# A nanobody against a YkgJ family cysteine cluster protein

The target is a YkgJ family cysteine cluster protein from Nitrosopumilaceae.

Target sequence: MLMFENLCGNCNHKNCCTDSAVPLVFSNDLQKIMKTEPVPEKYIQTKKINGKNIDTLKKKDNSIECVFWNAETSGCSIYESRPIDCRLYPFDIMYLNNSYHWIVYSCNENSDWKWSEKYLEFFESDEGFRELMKNIDIFTAHTKMILPEESKKTPFIILRKINWNDGDVL

Starting nanobody, numbered sequentially along the chain: QVQLVESGGGLVQPRGSLRLSCAASGFTSSINLVSWYRQAPGKEREMVSTIFFEIDYTNYSDSVKGRFTISRDNAKNTVYLHMNSLKPEDTAVYYCNAMTLSGFPWGQGTQVTVSS

Here is the predicted structure of the unmutated complex.
């Protein structure tokens, strides 16, 4: 696991696997999950965001826990096959000032955040990132859905514009 | 709603071949992927093969890899399972299932019996 030593300054810990939000699942994500979890009906649900249908992971029945959260190990049972939404955490994407920006969920304004750049560049080169950018309007609408419910409790810092040429015409 | 109807099952000799069809009707543009499952008597239903509609990817269980091939014909709204080198342990009811925007509809199933 990569170290995020400057992430948590004076902020509360965040854990999307035991949170009200559920991760978005693209086709490239699903095909990776299906290698070990071959029955998507057990863990996929469809939600509407801004009039569009999107696929997400389910929560366990009557719980805030993601279907893949293992309380005994305090970890994700599909960690190596996590959707890109989960792999980005604590980073996320937000539409700001007519362009898409990388953000990080943190209140630590004293960090210079230089260490984050290698992760952002890695994500921008990842094959799954292409599918995310093709659906960036859905992805950022999903992010806004998460943020409004927890906006008062989930501080974030804007890092930089996304380095992506094919998606800038949106 | 999406409706699925399987066909092409039957009795076949060991090492024989068979092609199953999964014909889709209704709101077929909502289909993201189609999977074939099978259920042998007294056993749980298991995934056999999956074809994705939006990316170029197919998946197979280890028990059928190299012997079965999944494909689709968009003009006919049909997904096929081409089964070669059949074995008695392939005897089962085969079902197709679709992942759609409104749910996961199942077909009625088609029986495949490989004689011993």

Every structure and binding outcome here comes from prediction, not measurement.

## CDR2 and the target helix around Gln31

The first candidate, Y57G in CDR2, looks like an upgrade when checked in silico. Tyr57 rests against the target's Gln31, which glycine only grazes. However, the binder's Thr58 backbone and Asn59 now form hydrogen bonds with Gln31, while its Tyr37 loses contact with the target's Val39. Removing the ring may let neighboring polar groups approach the helix. Y57G is carried forward.

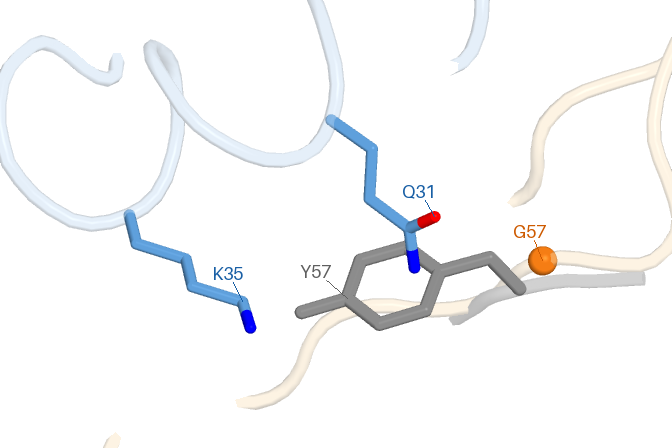
Y57G beside the target's Gln31 and Lys35, with the old side chain gray, the new one orange and target residues blue. Throughout, dashed lines are the polar contacts of just the one model drawn; the description keeps to bonds found in a majority of the models.

If F52L/M99L is tested, it should come out far behind the best design so far. Phe52 in CDR2 covers the target's Leu30, Gln31 and Met34, and Met99 in CDR3 meets its Leu30 and Pro40. The candidate has no reliable modelled placement. Leucine keeps both sites hydrophobic, so shape or reach may matter, but the replacements cannot be judged separately.

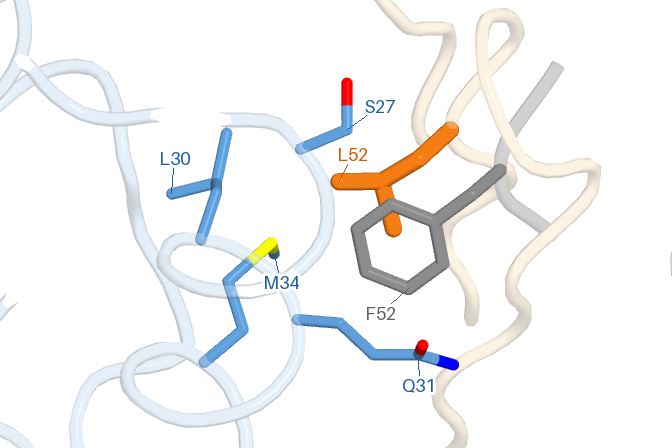
F52L near the target's Leu30, Gln31 and Met34.

With F52H alone, the binder is predicted to hold the target far less strongly. No dependable bound arrangement emerges. Histidine retains a flat ring but is smaller and more polar than phenylalanine, which probably makes it a poor cover for the target's nonpolar Leu30 and Met34. Phe52 stays.

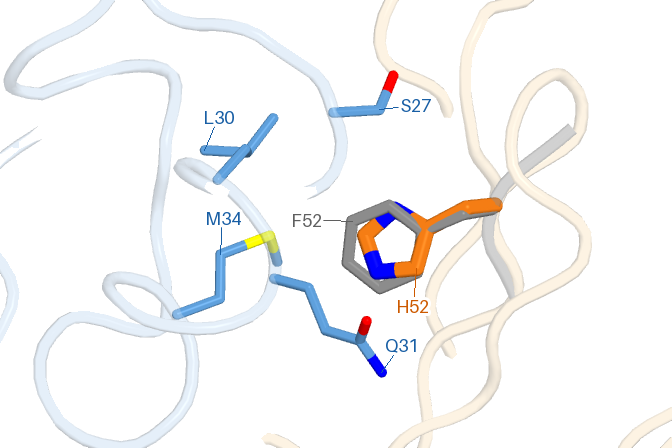
F52H, laid onto the earlier design's pose, with the target's Leu30, Gln31 and Met34.

## The nonpolar surface at Leu30, Met34 and Pro40 of the target

Following M99W, predicted binding is greatly reduced. The flexible Met99 lies against the target's Leu30 and Pro40, where a broad, rigid indole may not fit. The candidate's placement is too uncertain to confirm this, and methionine is retained.

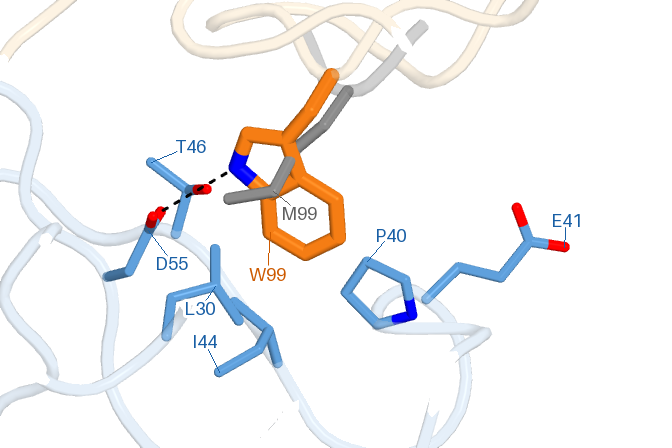
M99W among the target's Leu30, Pro40, Ile44, Thr46 and Asp55.

Applied to this binder, I55M/F104S is predicted to be highly detrimental. Ile55 in CDR2 touches the target's Ser27, Asn28 and Gln31, while Phe104 in CDR3 lies against its Pro40 and Glu41. The new contacts cannot be assigned with confidence. Trading a phenyl ring for a small hydroxyl group plausibly gives up useful packing, though Met55 may share the cost.

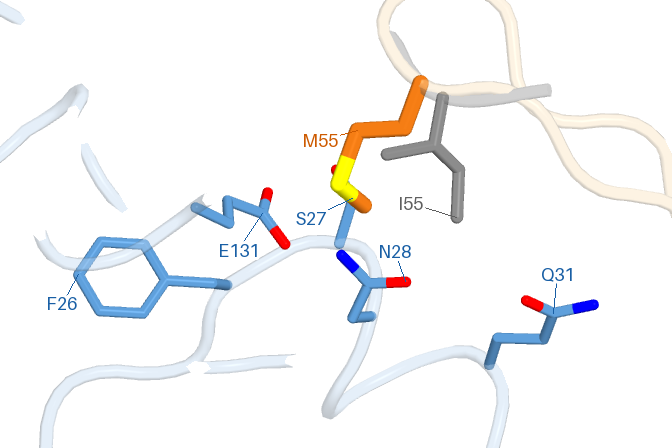
I55M, laid onto the earlier design's pose, near the target's Ser27, Asn28 and Gln31.

Checked in silico, T50F looks like a large downgrade. The compact Thr50 of CDR2 already reaches the target's Met34, and the phenylalanine variant finds no convincing position on the target. A much larger side chain probably crowds this contact, so threonine remains.

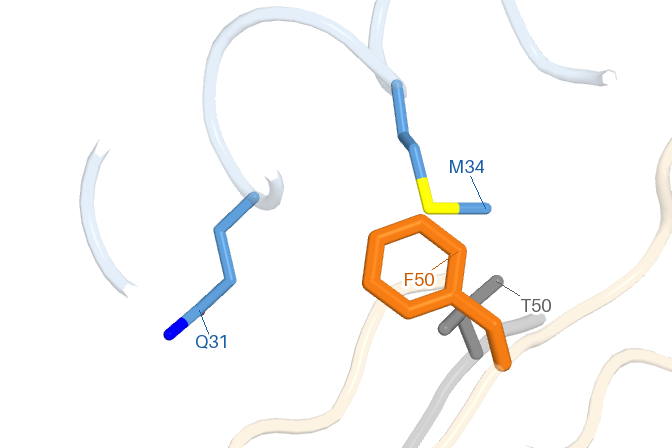
T50F beside the target's Gln31 and Met34.

## Along the target helix from Ser27 to Lys35

If E54F/N59L is tested, it should come out ahead of the best design so far. Binder position 54 only brushes the target's Ser27 with either side chain. Leu59 gives up asparagine's hydrogen bonds to the target's Gln31, keeps contact with its Lys35 and adds its Met34. Elsewhere, the binder's Thr58 loses its bond to Gln31, Asn32 gains one to the target's Ser27, and Phe104 reaches the target's Ile44. Leucine plausibly suits methionine and the hydrocarbon stem of lysine, but neither replacement is isolated. Both are carried forward.

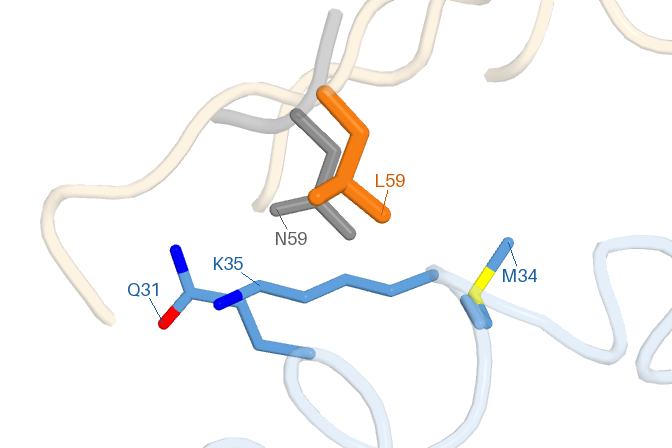
N59L with the target's Gln31, Met34 and Lys35.

With N32I in CDR1, the binder is expected to bind far less strongly. Isoleucine cannot make the amide's hydrogen bond to the target's Ser27, and has only glancing contact with that residue and the target's Asp55. The binder's Phe52 also loses touch with the target's Met34. A branched hydrocarbon beside these polar groups may disturb the neighboring fit. Asn32 stays.

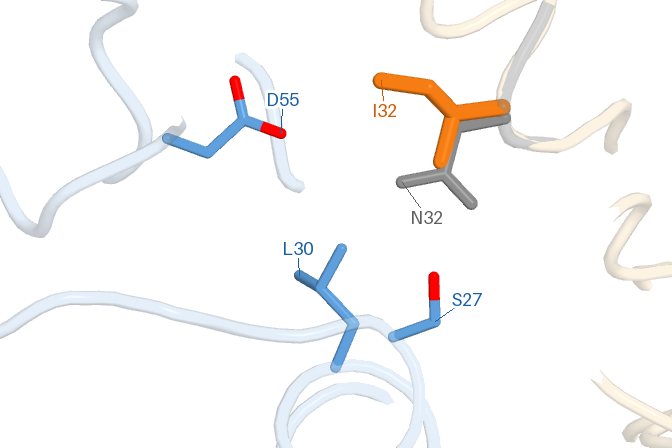
N32I near the target's Ser27, Leu30 and Asp55.

Following I55L/G57K, modelled binding falls sharply. Leu55 keeps the target's Ser27 and Gln31 but loses its Asn28. Lys57 leans on Gln31, and the binder's Asn32 no longer bonds to Ser27. A long side chain at position 57 may restore the crowding suspected with tyrosine, although the altered branching at 55 could also contribute.

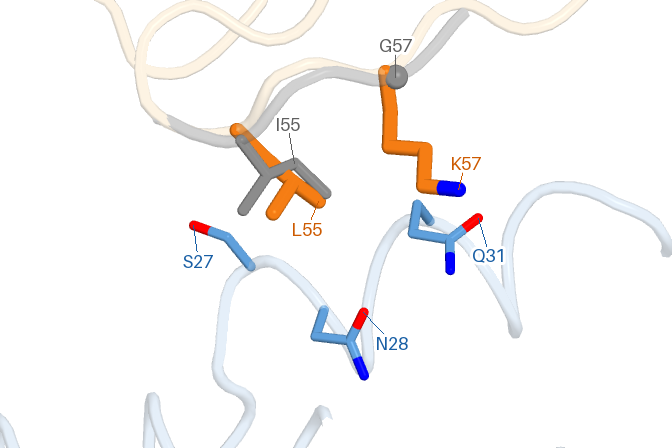
I55L/G57K beside the target's Ser27, Asn28 and Gln31.

Applied to this binder, I55V/L101M is predicted to be neutral. The shorter Val55 keeps the target's Ser27 but loses its Asn28 and Gln31, while Met101 in CDR3 meets the target's Asn53 as leucine does. Hydrogen bonds from the binder's Asn32 and Tyr37 to the target's Ser27 and Pro38 backbone, respectively, disappear. In possible compensation, the binder's Leu33 reaches the target's Met34 and its Asp56 backbone bonds to Gln31. Losing the Ser27 bond is thus not always costly. Neither replacement is kept.

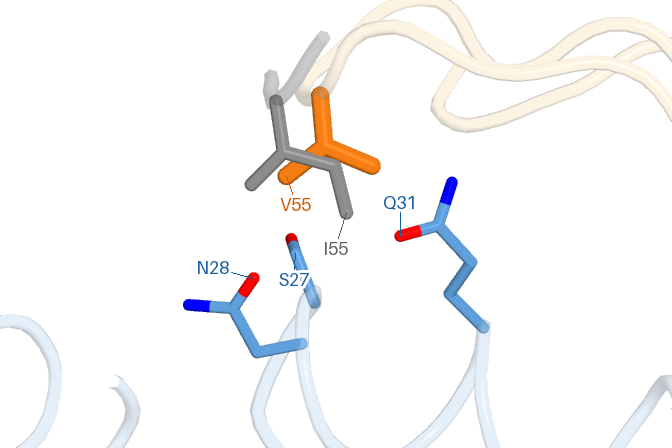
I55V beside the target's Ser27, Asn28 and Gln31.

## CDR3, the target's strands and the adjoining helix

Checked in silico, G57A/M99K looks like an upgrade. Ala57 settles against the target's Gln31 with just a methyl group, as the binder's Ile55 loses that contact. Met99, which at this stage touches the target's Leu30, Pro40 and Asp55, gives way to a lysine that forms a salt bridge with Asp55 and a hydrogen bond with the target's Thr46. Lysine is similarly slender, but its charged tip can complement these strand residues. This may explain the gain, though alanine could share the credit. Both replacements are carried forward.

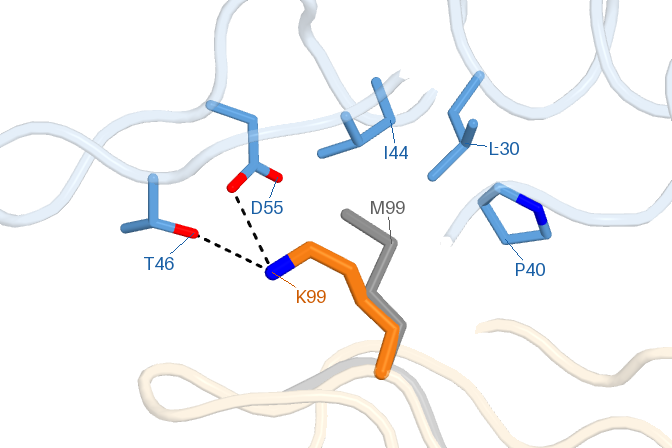
M99K among the target's Leu30, Pro40, Thr46 and Asp55.

If L101F/F104V is tested, it should trail the best design so far by a wide margin. Leu101 meets the target's Asn53, and Phe104 spans its Pro40, Glu41 and Ile44. With both replaced, the binding geometry is uncertain. Valine may be too short to cover that patch, although the effect of Phe101 is not separated here.

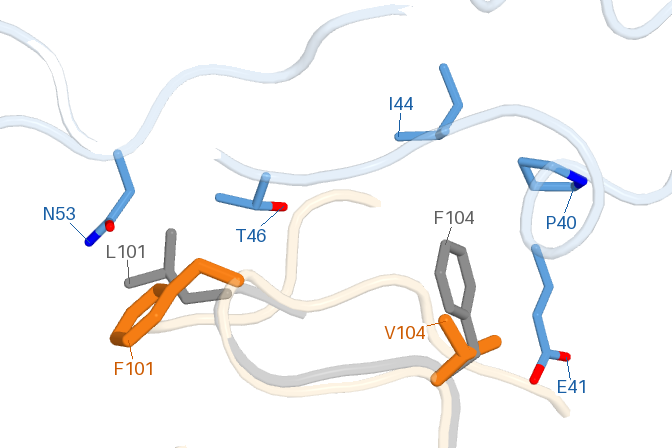
L101F/F104V, laid onto the earlier design's pose, with the target's Pro40, Glu41, Ile44 and Asn53.

With L59N/L101F, the binder is predicted to bind about as strongly. Asn59 regains its hydrogen bonds to the target's Gln31 but leaves its Met34, and Phe101 keeps the contact with the target's Asn53. The binder's Lys99 loses its bond to the target's Thr46 and touches its Leu30. Position 59 seems to accept either polar bonding or nonpolar packing. Tolerance of Phe101 here also points toward Val104 as the previous candidate's problem. The pair is not adopted.

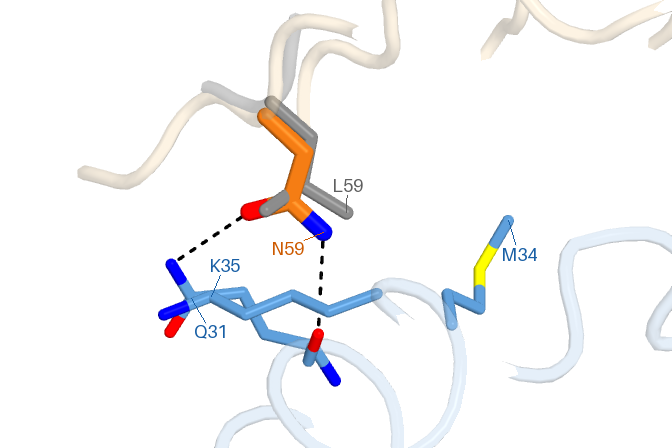
L59N with the target's Gln31, Met34 and Lys35.

Following T100S/F104L, computed binding is greatly reduced. Ser100 loses threonine's faint contact with the target's Thr46. Leu104 retains the target's Glu41 but misses its Pro40 and Ile44. Uncovering this nonpolar patch is a plausible cause, though the serine may also alter the loop.

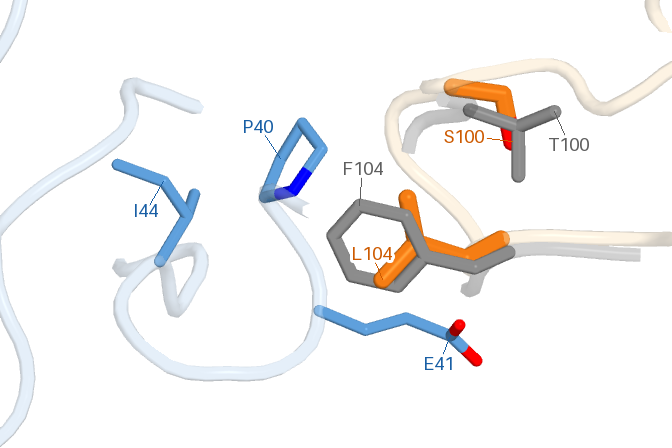
T100S/F104L, with the target's Pro40, Glu41 and Ile44.

Applied to this binder, A57N/L59W is predicted to be very harmful to binding. Ala57 and Leu59 both touch the target's Gln31, and the leucine extends to its Met34 and Lys35. Enlarging both may overfill the space along the helix, but there is no trustworthy model of the new contacts.

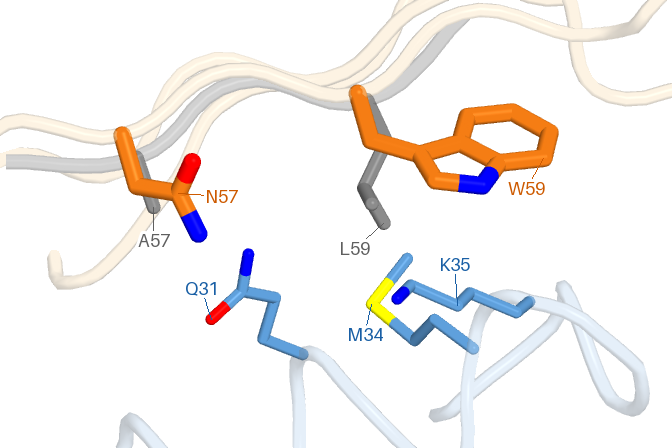
A57N/L59W, laid onto the earlier design's pose, near the target's Gln31, Met34 and Lys35.

Checked in silico, V34Y/K99I looks like a major downgrade. Binder position 34, in CDR1, makes no consistent target contact as either residue. Ile99 touches the target's Pro40 but forfeits the links to its Asp55 and Thr46. The binder's Asn32 switches its hydrogen bond from the target's Ser27 to Asp55, its Thr100 backbone bonds to Thr46, and its Ile55 regains the target's Gln31. These gains may not repay the lost salt bridge, and an indirect effect of tyrosine is also possible.

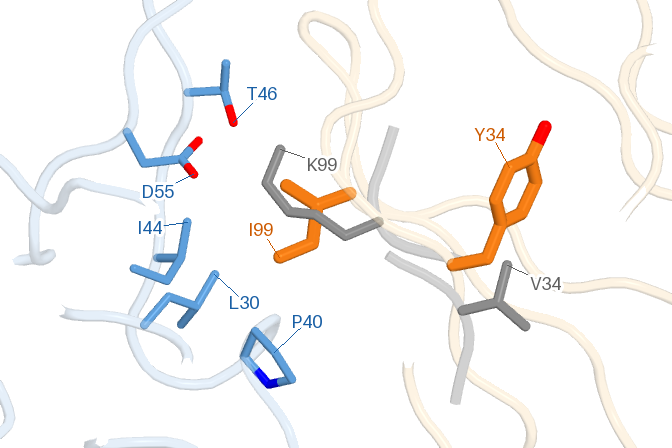
V34Y/K99I, with the target's Pro40, Thr46 and Asp55.

If I55H/K99R is tested, it should come out far behind the best design so far. Arg99 preserves the interactions with the target's Thr46 and Asp55. His55 trades contact with the target's Ser27 and Asn28 for a hydrogen bond to its Gln31. The binder's Phe54 now rests on the target's Ser27 and Glu131, while its Asn32 loses the Ser27 bond and its Ala57 leaves Gln31. This rearrangement along the helix may be responsible, though arginine's bulk is not ruled out.

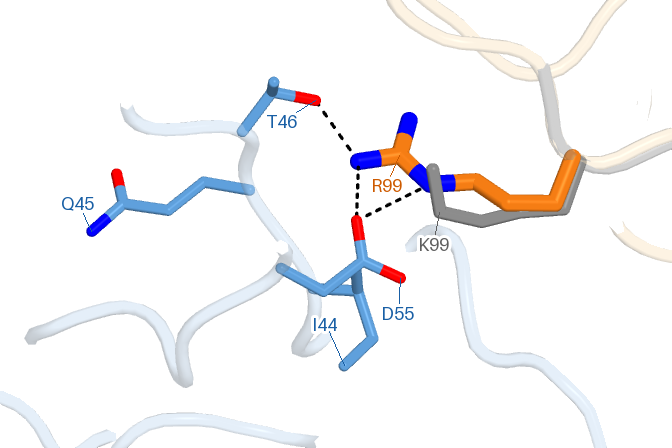
K99R near the target's Ile44, Thr46 and Asp55.

With L101W/F104I, the binder is expected to bind about as strongly as before. Ile104, like leucine at that position, keeps only the target's Glu41. Trp101, however, spreads beyond the target's Asn53 to its Thr46, Ile54 and Asp55. Broader coverage of the strands may offset the loss of the target's Pro40 and Ile44. The pair is not carried forward.

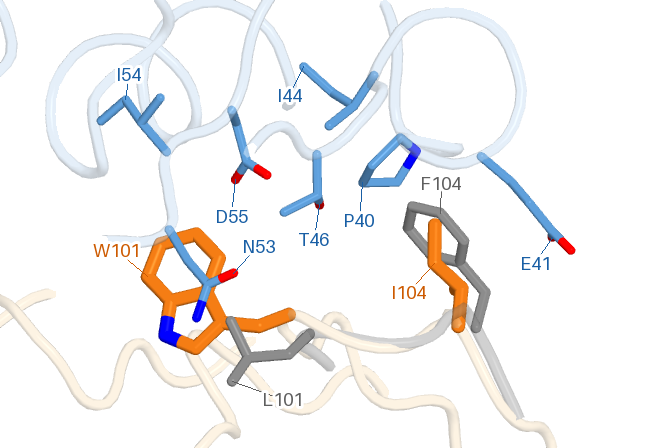
L101W/F104I with the target's Pro40, Glu41, Ile44, Thr46, Asn53 and Asp55.

## The whole interface

The best design overall carries E54F/Y57A/N59L/M99K relative to the start. It is predicted to bind far better than the starting nanobody, and its interface is modelled with moderate confidence.

Final sequence: QVQLVESGGGLVQPRGSLRLSCAASGFTSSINLVSWYRQAPGKEREMVSTIFFFIDATLYSDSVKGRFTISRDNAKNTVYLHMNSLKPEDTAVYYCNAKTLSGFPWGQGTQVTVSS

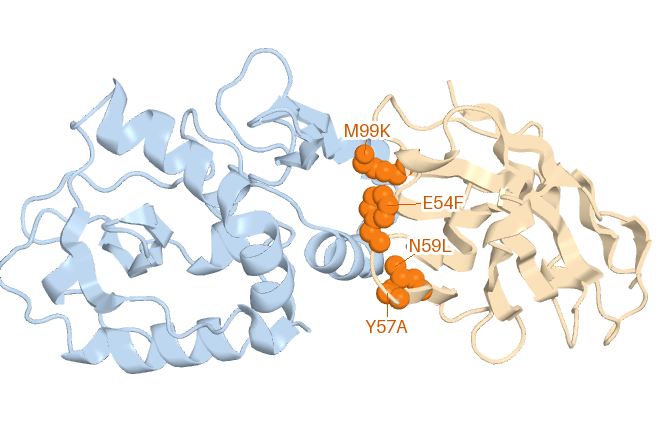
The final complex, with the target pale blue, the binder pale orange and side chains that differ from the start as orange spheres.

Along the target helix, the predictions favor an aromatic, nonpolar Phe52 over Leu30 and Met34, supported by the binder's compact Thr50 and polar Asn32. They favor glycine or alanine at binder position 57, opposite the target's Gln31, and isoleucine or perhaps valine at 55. Position 59 appears to accept leucine or asparagine. Phe54 accompanies a gain, but its contacts do not establish a role.

In CDR3, the predictions favor Lys99, whose charged tip reaches the target's Asp55 and Thr46, and Phe104 across the target's Pro40, Glu41 and Ile44. Position 101 appears to tolerate several large hydrophobic residues.

They argue against bulky rings at binder positions 50 and 99, histidine at 52, isoleucine at 32 and, less certainly, large side chains at 57. Shrinking Phe104 also looks risky, and holds level only when paired with Trp101.